The target is a HicA family toxin from a type II toxin-antitoxin system of Thermus thermophilus. Its site consists mainly of a helix and a neighboring strand, and the binder is a nanobody.

Target: MPLRRRGASRHSPALRPRGGPYPVRLPCDLTGEELVQRLARLGYRVERQTGSHVRMTWEGPSGPHAITIPLHRPLKVGTLAGILKAVAEARGIDRKELQQLLDL

Starting nanobody: QVQLVESGGGMVQPGGSLRLSCAASGFTLKESINSWVRRAPGKGPEWVSYILRKGGLKIYADSVKGRFTISRDNAKNTLYLQMNSLKPEDTALYYCARIADGSDKGHTYWGQGTQVTVSS

Here is the predicted structure of the unmutated complex.
């Protein structure tokens, strides 16, 4: 049933039309604060902050999922990839679909 | 002793503006996450906005983004919510909240709330 050959939008904000058949790329300039805002729009709630790290919780069908976002400017691409993998797993979607939902 | 006292609510017509204040004592606002939460009649609590520690990153619910602005005056230890372009669906009891950092194990402190009524 679900098909994910090509996203409806670019991974970047503003939904610019460069949607050709690229490998899924992660932005190298996304800040931790921006990721917090996008996850909040996806239904994650801010639970606490310890130093430069924000813990967010989403109440999913299989129970709560918590994730910690470092407020780095920018996030390292590896850190972003790890966070997206965890969120995608919790939501039962692949990373490409998640990136489209987060407008990445 | 942590205390939060909200004020500035009232009755206003659609399209109007209000500014809510939350005077905090017993803690320093910028050292915690601060939030505005509202409860409409017959509904559960709905988060409206957060402002994070120190750097003050501001986060808004989609329903208020572009119309509401959270801010913090550290000298007065006071949290604000500027509400513009108010709509009847903004009618609610508005609470100021201190959300604990990791050292407080998730304890949240609330004020008594201030009523906002938007009606023609």
């Amino acid at each position: 049933m679900p098909l994910r050959r090509r996203g409806a939008s670019r991974h970047s904000p503003a939904l610019r039309p460069r949607g050709g058949p690229y490998p899924v790329r992660l932005p190298c300039d996304l800040t931790g604060e921006e990721l917090v805002q996008r996850l909040a729009r996806l239904g994650y709630r801010v639970e606490r902050q310890t130093g430069s790290h924000v813990r967010m919780t989403w109440e999913g069908p299989s129970g709560p999922h918590a994730i910690t976002i470092p407020l780095h400017r920018p996030l390292k691409v590896g850190t972003l990839a790890g966070i997206l993998k965890a969120v995608a797993e919790a939501r039962g979607i692949d990373r490409k679909e998640l990136q489209q939902l987060l407008d990445l | 002793q942590v205390q939060l006292v909200e004020s500035g609510g009232g009755m206003v017509q659609p399209g109007g503006s209000l500014r809510l204040s939350c005077a905090a004592s017993g803690f320093t606002l910028k050292e915690s996450i601060n939030s505005w939460v509202r409860r409409a009649p017959g509904k559960g609590p709905e988060w409206v906005s957060y402002i994070l520690r120190k750097g003050g990153l501001k986060i808004y619910a989609d329903s208020v983004k572009g119309r509401f602005t959270i801010s913090r005056d550290n000298a007065k230890n006071t949290l604000y919510l500027q509400m513009n372009s108010l709509k009847p669906e903004d009618t609610a009891l508005y609470y100021c909240a201190r959300i604990a950092d990791g050292s407080d194990k998730g304890h949240t402190y609330w004020g008594q709330g201030t009523q906002v009524t938007v009606s023609s």

All structures and binding outcomes here are computed, not measured. Numbering runs sequentially along each chain, without an antibody scheme.

At the start, binder Ile33, Trp47, Tyr50 and Arg53 lie along the target strand from Arg45 to Gln49. Binder Leu57, Ile59 and Asp62 meet the target helix, which presents Glu33, Val36 and Arg41. Each mutant is made from the incumbent, the best design so far.

The first mutant is Y50F/R53G, in CDR2. Tyr50 rests on target Val46, while Arg53 hydrogen-bonds with target Gln49. Set against the incumbent, the mutant has inferior predicted binding. It cannot be placed reliably on the target, and either the lost hydroxyl or the lost arginine side chain could be responsible.

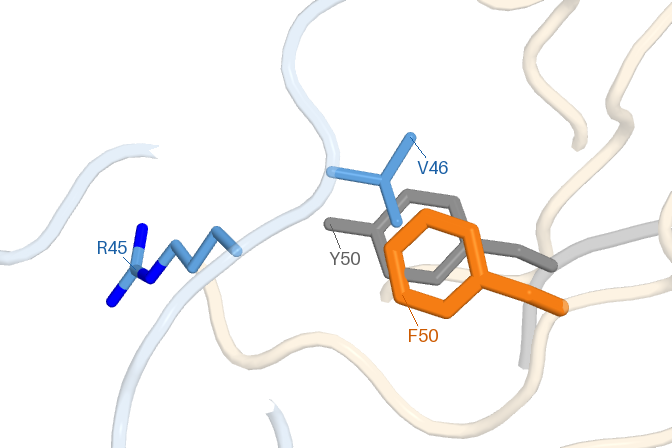
Y50F is shown with the old side chain in gray, the new one in orange, and target Arg45 and Val46 in blue. Here and below, any dashes link polar atoms that lie close in one sampled model; the description keeps to bonds found in a majority of the models.

I59L/I99L alters Ile59, which sits against target Val36, and Ile99, which grazes target Glu47. The model says the pair weakens the interface. No dependable pose emerges; since leucine is similarly hydrophobic, side-chain shape may matter at one or both positions.

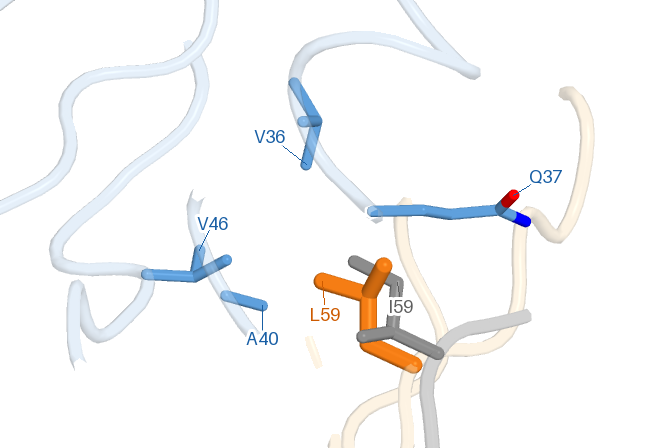
I59L appears beside target Val36, Gln37, Ala40 and Val46.

G102E/G106S/T108I lies in CDR3. The Gly102 backbone hydrogen-bonds to target Thr50, Gly106 brushes target Arg48, and Thr108 has no lasting contact. In this mutant, the binder's predicted hold is stronger, and it becomes the incumbent. Glu102 bonds backbone to backbone with target Gln49, while Ser106 and Ile108 have no regular partner. Replacing glycines may stiffen the loop, although no single change can be credited.

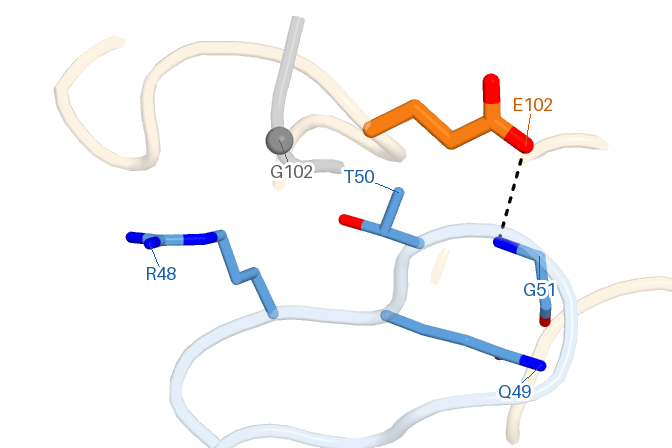
G102E is shown with target Arg48 through Gly51.

Y50F/R53E returns to CDR2. In the new incumbent, Tyr50 both rests on target Val46 and hydrogen-bonds to its backbone, while Arg53 only skims target Gln49 and Gly51. By comparison, the mutant's computed binding is far inferior. Its placement is uncertain, but phenylalanine cannot make the hydroxyl's bond, and reversing the charge at 53 may add to the cost.

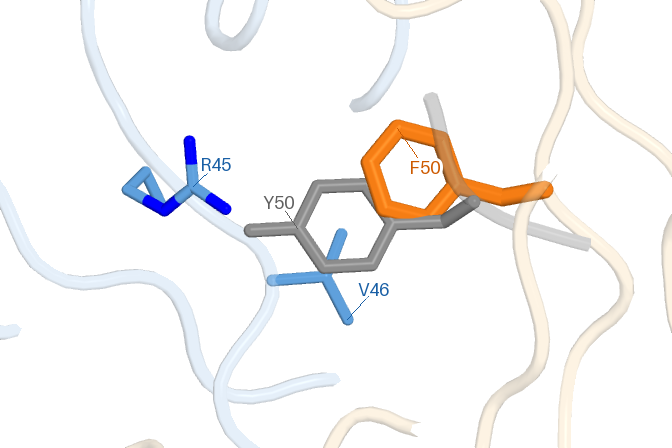
Y50F is drawn near target Arg45 and Val46.

Y50Q/L52Y replaces the same tyrosine along with Leu52, which lies against target Gln49. The model says these changes greatly weaken the interface. New contacts cannot be assigned; glutamine may cover target Val46 poorly, or tyrosine may crowd position 52.

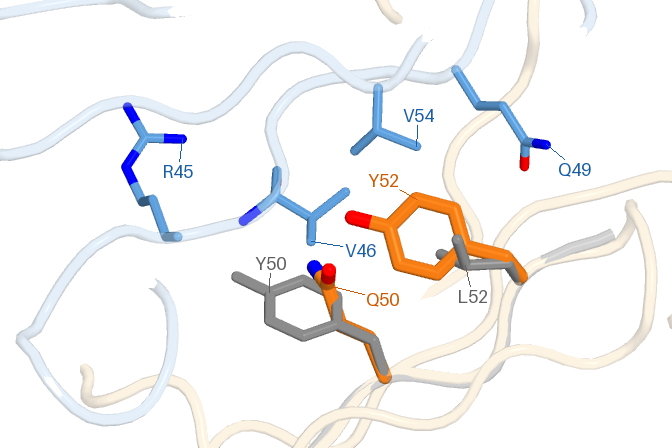
Y50Q/L52Y is overlaid on the earlier pose, with target Arg45, Val46, Gln49 and Val54.

Y50L/L52Q again alters the residues touching target Val46 and Gln49. The binder's modelled hold is much weaker, with no trustworthy pose. Position 50 loses its ring and hydroxyl while position 52 turns polar, and either could spoil the fit.

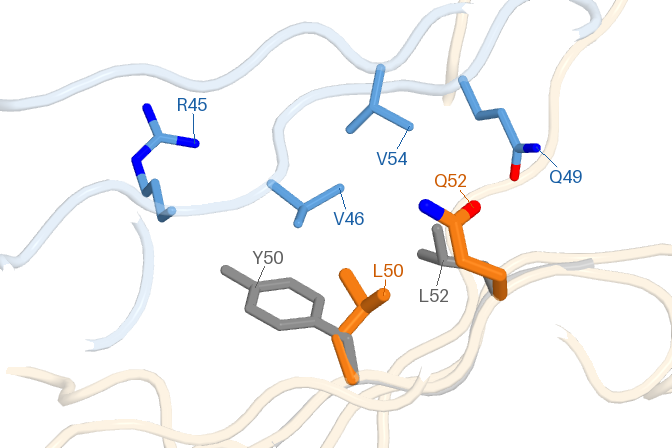
Y50L/L52Q is overlaid on the earlier pose, with target Arg45, Val46, Gln49 and Val54.

I59M/E102L changes Ile59, against target Val36, and Glu102, backbone-bonded to target Gln49. Compared with the incumbent, its predicted binding is far poorer, and its geometry is unresolved. Leucine could keep a backbone bond, so the cause may be altered loop preferences or a looser fit of flexible methionine.

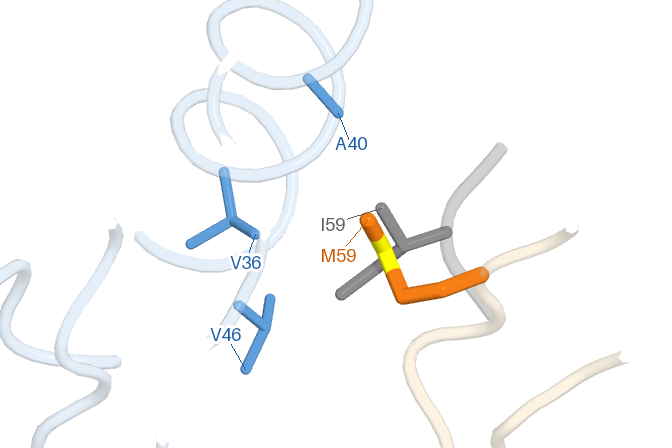
I59M appears with target Val36, Ala40 and Val46.

Y50R/D101L replaces Tyr50, on target Val46, and Asp101, at the edge of target Gln49. According to the model, this sharply weakens the interface. No reliable pose results, but arginine plausibly suits neither the target's nonpolar Val46 nor its positive Arg45.

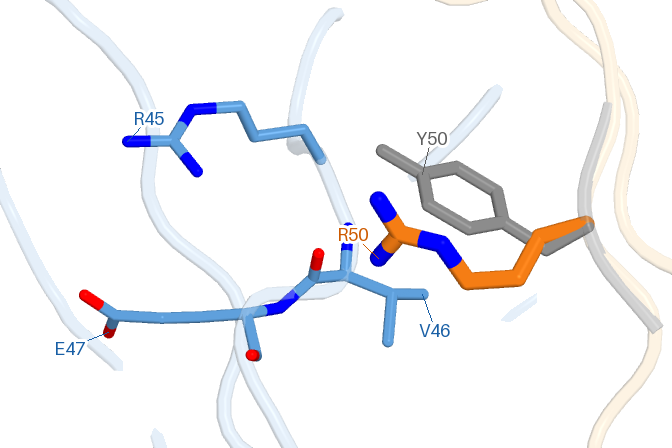
Y50R is overlaid on the earlier pose beside target Arg45, Val46 and Glu47.

L52Q/K58V alters Leu52, against target Gln49, and Lys58, which lightly touches target Gln37. The binder's expected hold is much weaker, and its contacts are undetermined. L52Q has now fared badly with Tyr50 intact, hinting that position 52 prefers a nonpolar side chain, though K58V may contribute.

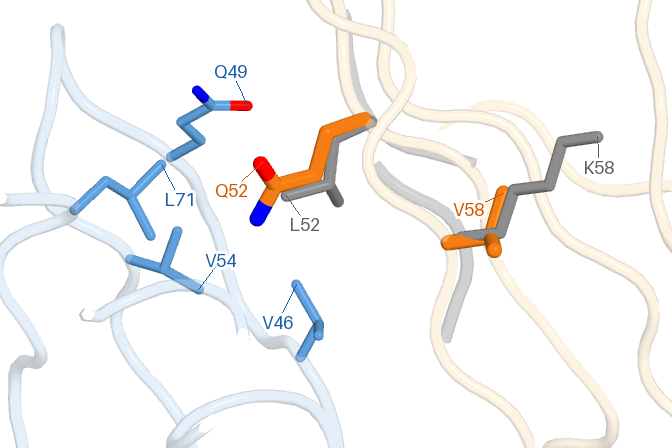
L52Q/K58V is overlaid on the earlier pose, with target Val46, Gln49, Val54 and Leu71.

L57R/S103G changes Leu57, which lies on target Glu33 and Gln37, and Ser103, which grazes target Arg48. Set against the incumbent, its predicted binding is far superior, and both changes are carried forward. Arg57 forms a salt bridge with target Glu33 and reaches target Leu71, touching it and bonding to its backbone, despite the target's positive Arg73 nearby. Gly103 remains peripheral.

The pose also shifts: binder Leu52 gains contact with target Val54, Ile59 with target Glu33, and Asp62 with target Gln37, while binder Lys65 escapes the like charge of target Arg41. Giving an acidic residue a positive partner is the likeliest explanation, although L57R is not tested alone.

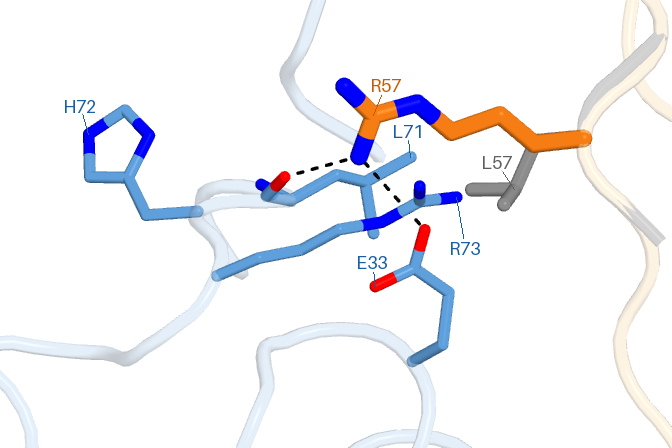
L57R is shown with target Glu33, Leu71, His72 and Arg73, the old binder overlaid on the new pose.

R53Q/D101Q/D104W replaces Arg53, again hydrogen-bonded to target Gln49; Asp101, now salt-bridged to target Arg48; and Asp104, whose backbone bonds to that same arginine. The model says the interface is greatly weakened. Gln53 and Trp104 keep the bonds made by their backbones, but position 53 loses its other contacts. Gln101 still touches target Arg48 and gains a bond to the backbone of target Gln49, which apparently cannot offset the lost salt bridge and arginine contacts.

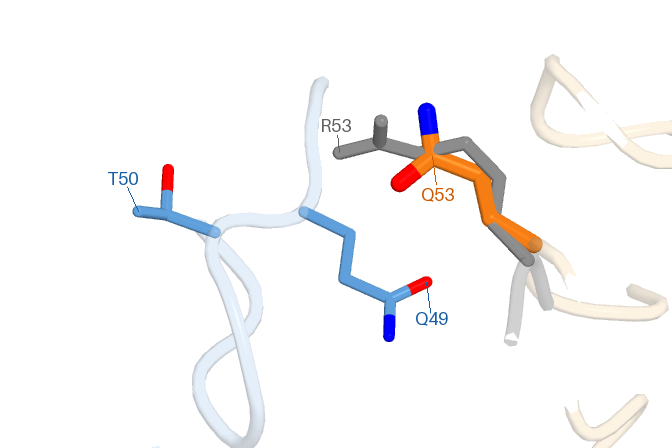
R53Q is drawn beside target Gln49 and Thr50.

Y50R/R53K exchanges the side chains bonded to the target backbone at Val46 and Gln49. The binder's predicted hold is much weaker, without a credible pose. Arginine may again be mismatched at 50, and lysine keeps the charge at 53 but not arginine's bonding geometry.

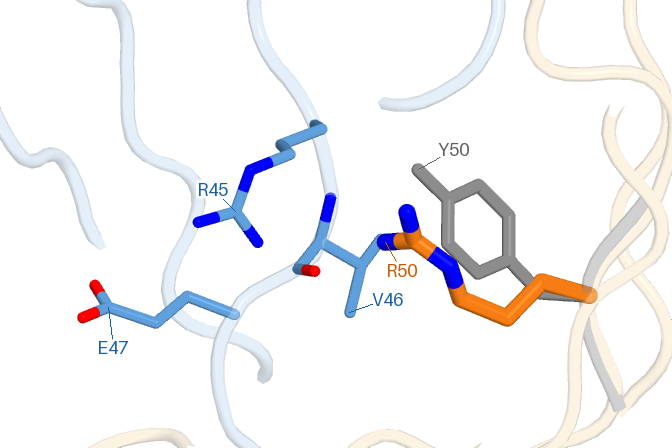
Y50R is overlaid on the earlier pose near target Arg45, Val46 and Glu47.

I99F/K105Y alters Ile99, now settled on target Glu47, and Lys105, whose backbone bonds to target Arg48. Beside the incumbent, its computed binding is far inferior. The new contacts are unknown, but the aromatic rings may be too bulky here.

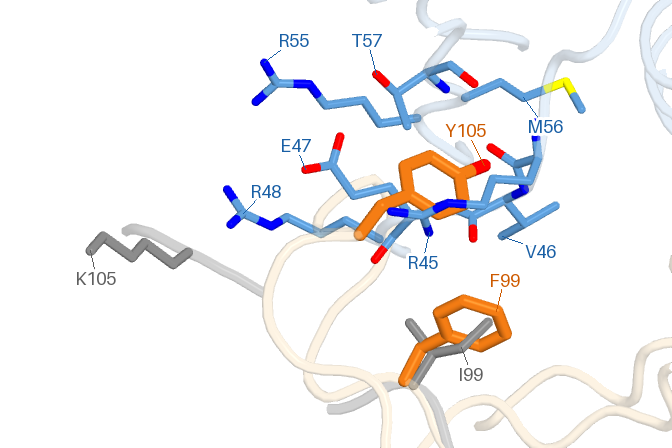
I99F/K105Y is overlaid on the earlier pose, with target Arg45 through Arg48 and Arg55 through Thr57.

Y50L/D101R replaces Tyr50, bonded to target Val46, and Asp101, paired with target Arg48. The model says this severely weakens the interface, and offers no firm placement. Likely causes are the missing tyrosine and repulsion where a salt bridge stood.

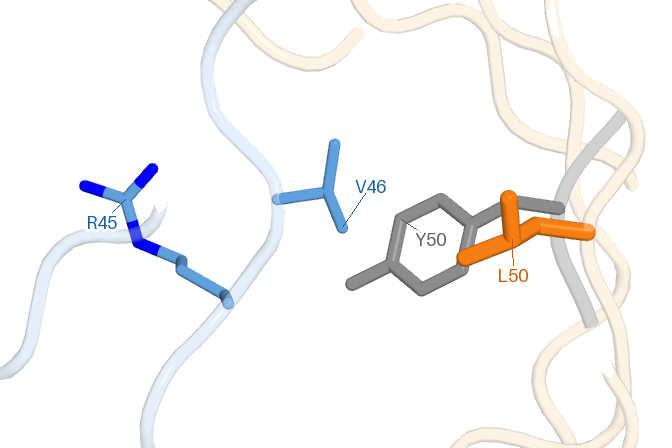
Y50L appears with target Arg45 and Val46.

R57F/A100E changes Arg57, which spans target Glu33 and Leu71, and Ala100, which has no stable contact. The binder's modelled hold is much weaker. Phe57 lies on target Glu33 and Gln37, as leucine did, and Glu100 finds no partner. Binder Leu52 and Ile59 lose contacts, and Lys65 again approaches target Arg41. Although binder Tyr60 gains a backbone bond to target Gln37, this partial reversal suggests that Arg57 anchors the shifted pose.

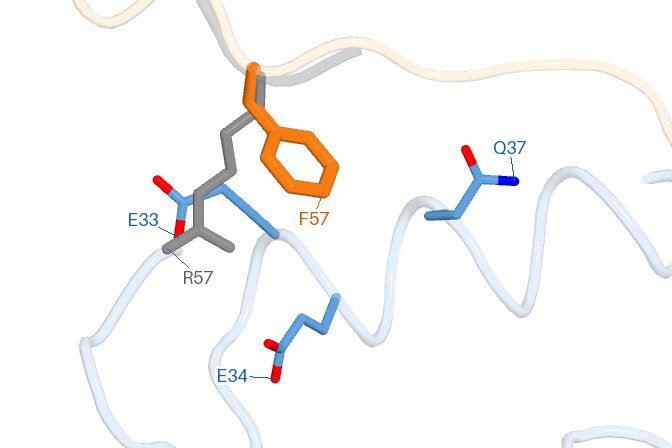
R57F is shown with target Glu33, Glu34 and Gln37, the old binder overlaid on the new pose.

I33V/R53Y/I99L alters Ile33, against target Val46, Arg48 and Gln49; Arg53, bonded to target Gln49; and Ile99, against target Glu47. Compared with the incumbent, its predicted binding is far poorer. No pose is dependable enough to explain this, though several losses along the strand may add up.

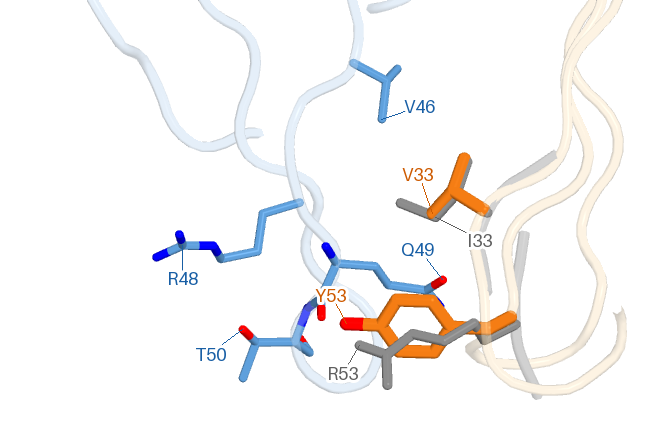
I33V/R53Y is overlaid on the earlier pose, with target Val46, Arg48, Gln49 and Thr50.

E31D/H107R changes Glu31 in CDR1 and His107 in CDR3, neither in sustained contact with the target. The model says the pair strengthens the interface, and it is kept. Neither new residue engages the target steadily, but binder Ser106 now meets target Glu47. Direct contacts do not explain the gain, which may reflect loop shape.

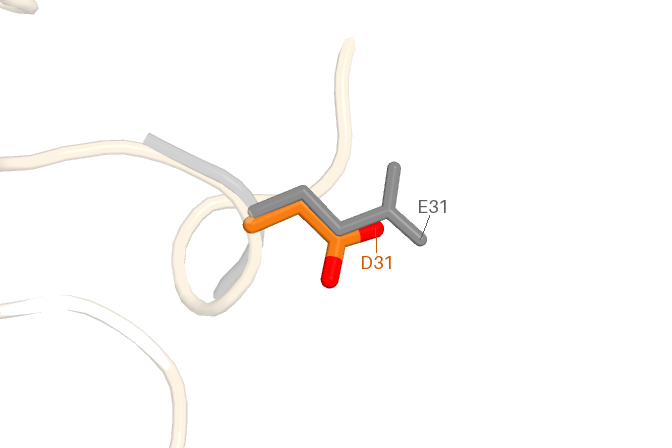
E31D is shown with no target residue close enough to draw.

The best design overall carries E31D/L57R/G102E/S103G/G106S/H107R/T108I. It is predicted to bind far better than the start, with a confidently modelled interface.

Final nanobody: QVQLVESGGGMVQPGGSLRLSCAASGFTLKDSINSWVRRAPGKGPEWVSYILRKGGRKIYADSVKGRFTISRDNAKNTLYLQMNSLKPEDTALYYCARIADEGDKSRIYWGQGTQVTVSS

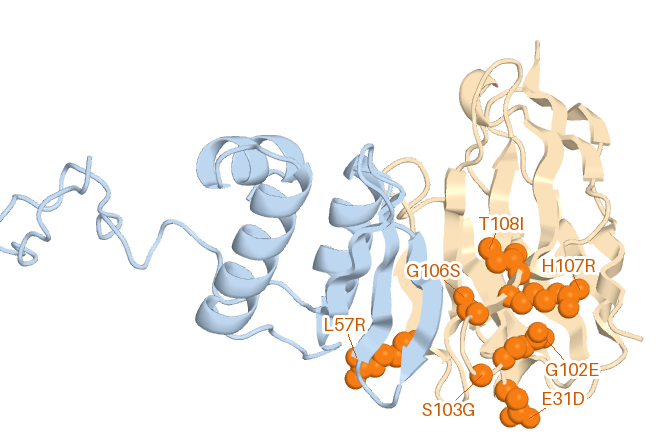
The final complex shows the target in pale blue, the binder in pale orange, and side chains that differ from the start as orange spheres.

The predictions favor a binder that grips both strand and helix. Along the strand, they favor Tyr50 and Arg53 bonding to the target backbone at Val46 and Gln49, supported by aliphatic Ile33, Leu52 and Ile99. Acidic Asp101 meets target Arg48, and small, polar Ser106 bonds to the backbone of target Glu47. On the helix, they favor Arg57 opposite target Glu33, branched Ile59 on target Val36, and Asp62 opposite target Arg41.

They disfavor replacing Tyr50 or Arg53, putting a nonpolar residue at 57, removing the charge at 101, and reshaping the aliphatic contacts, even conservatively. Because every mutant combines changes, these preferences remain inferences about individual positions.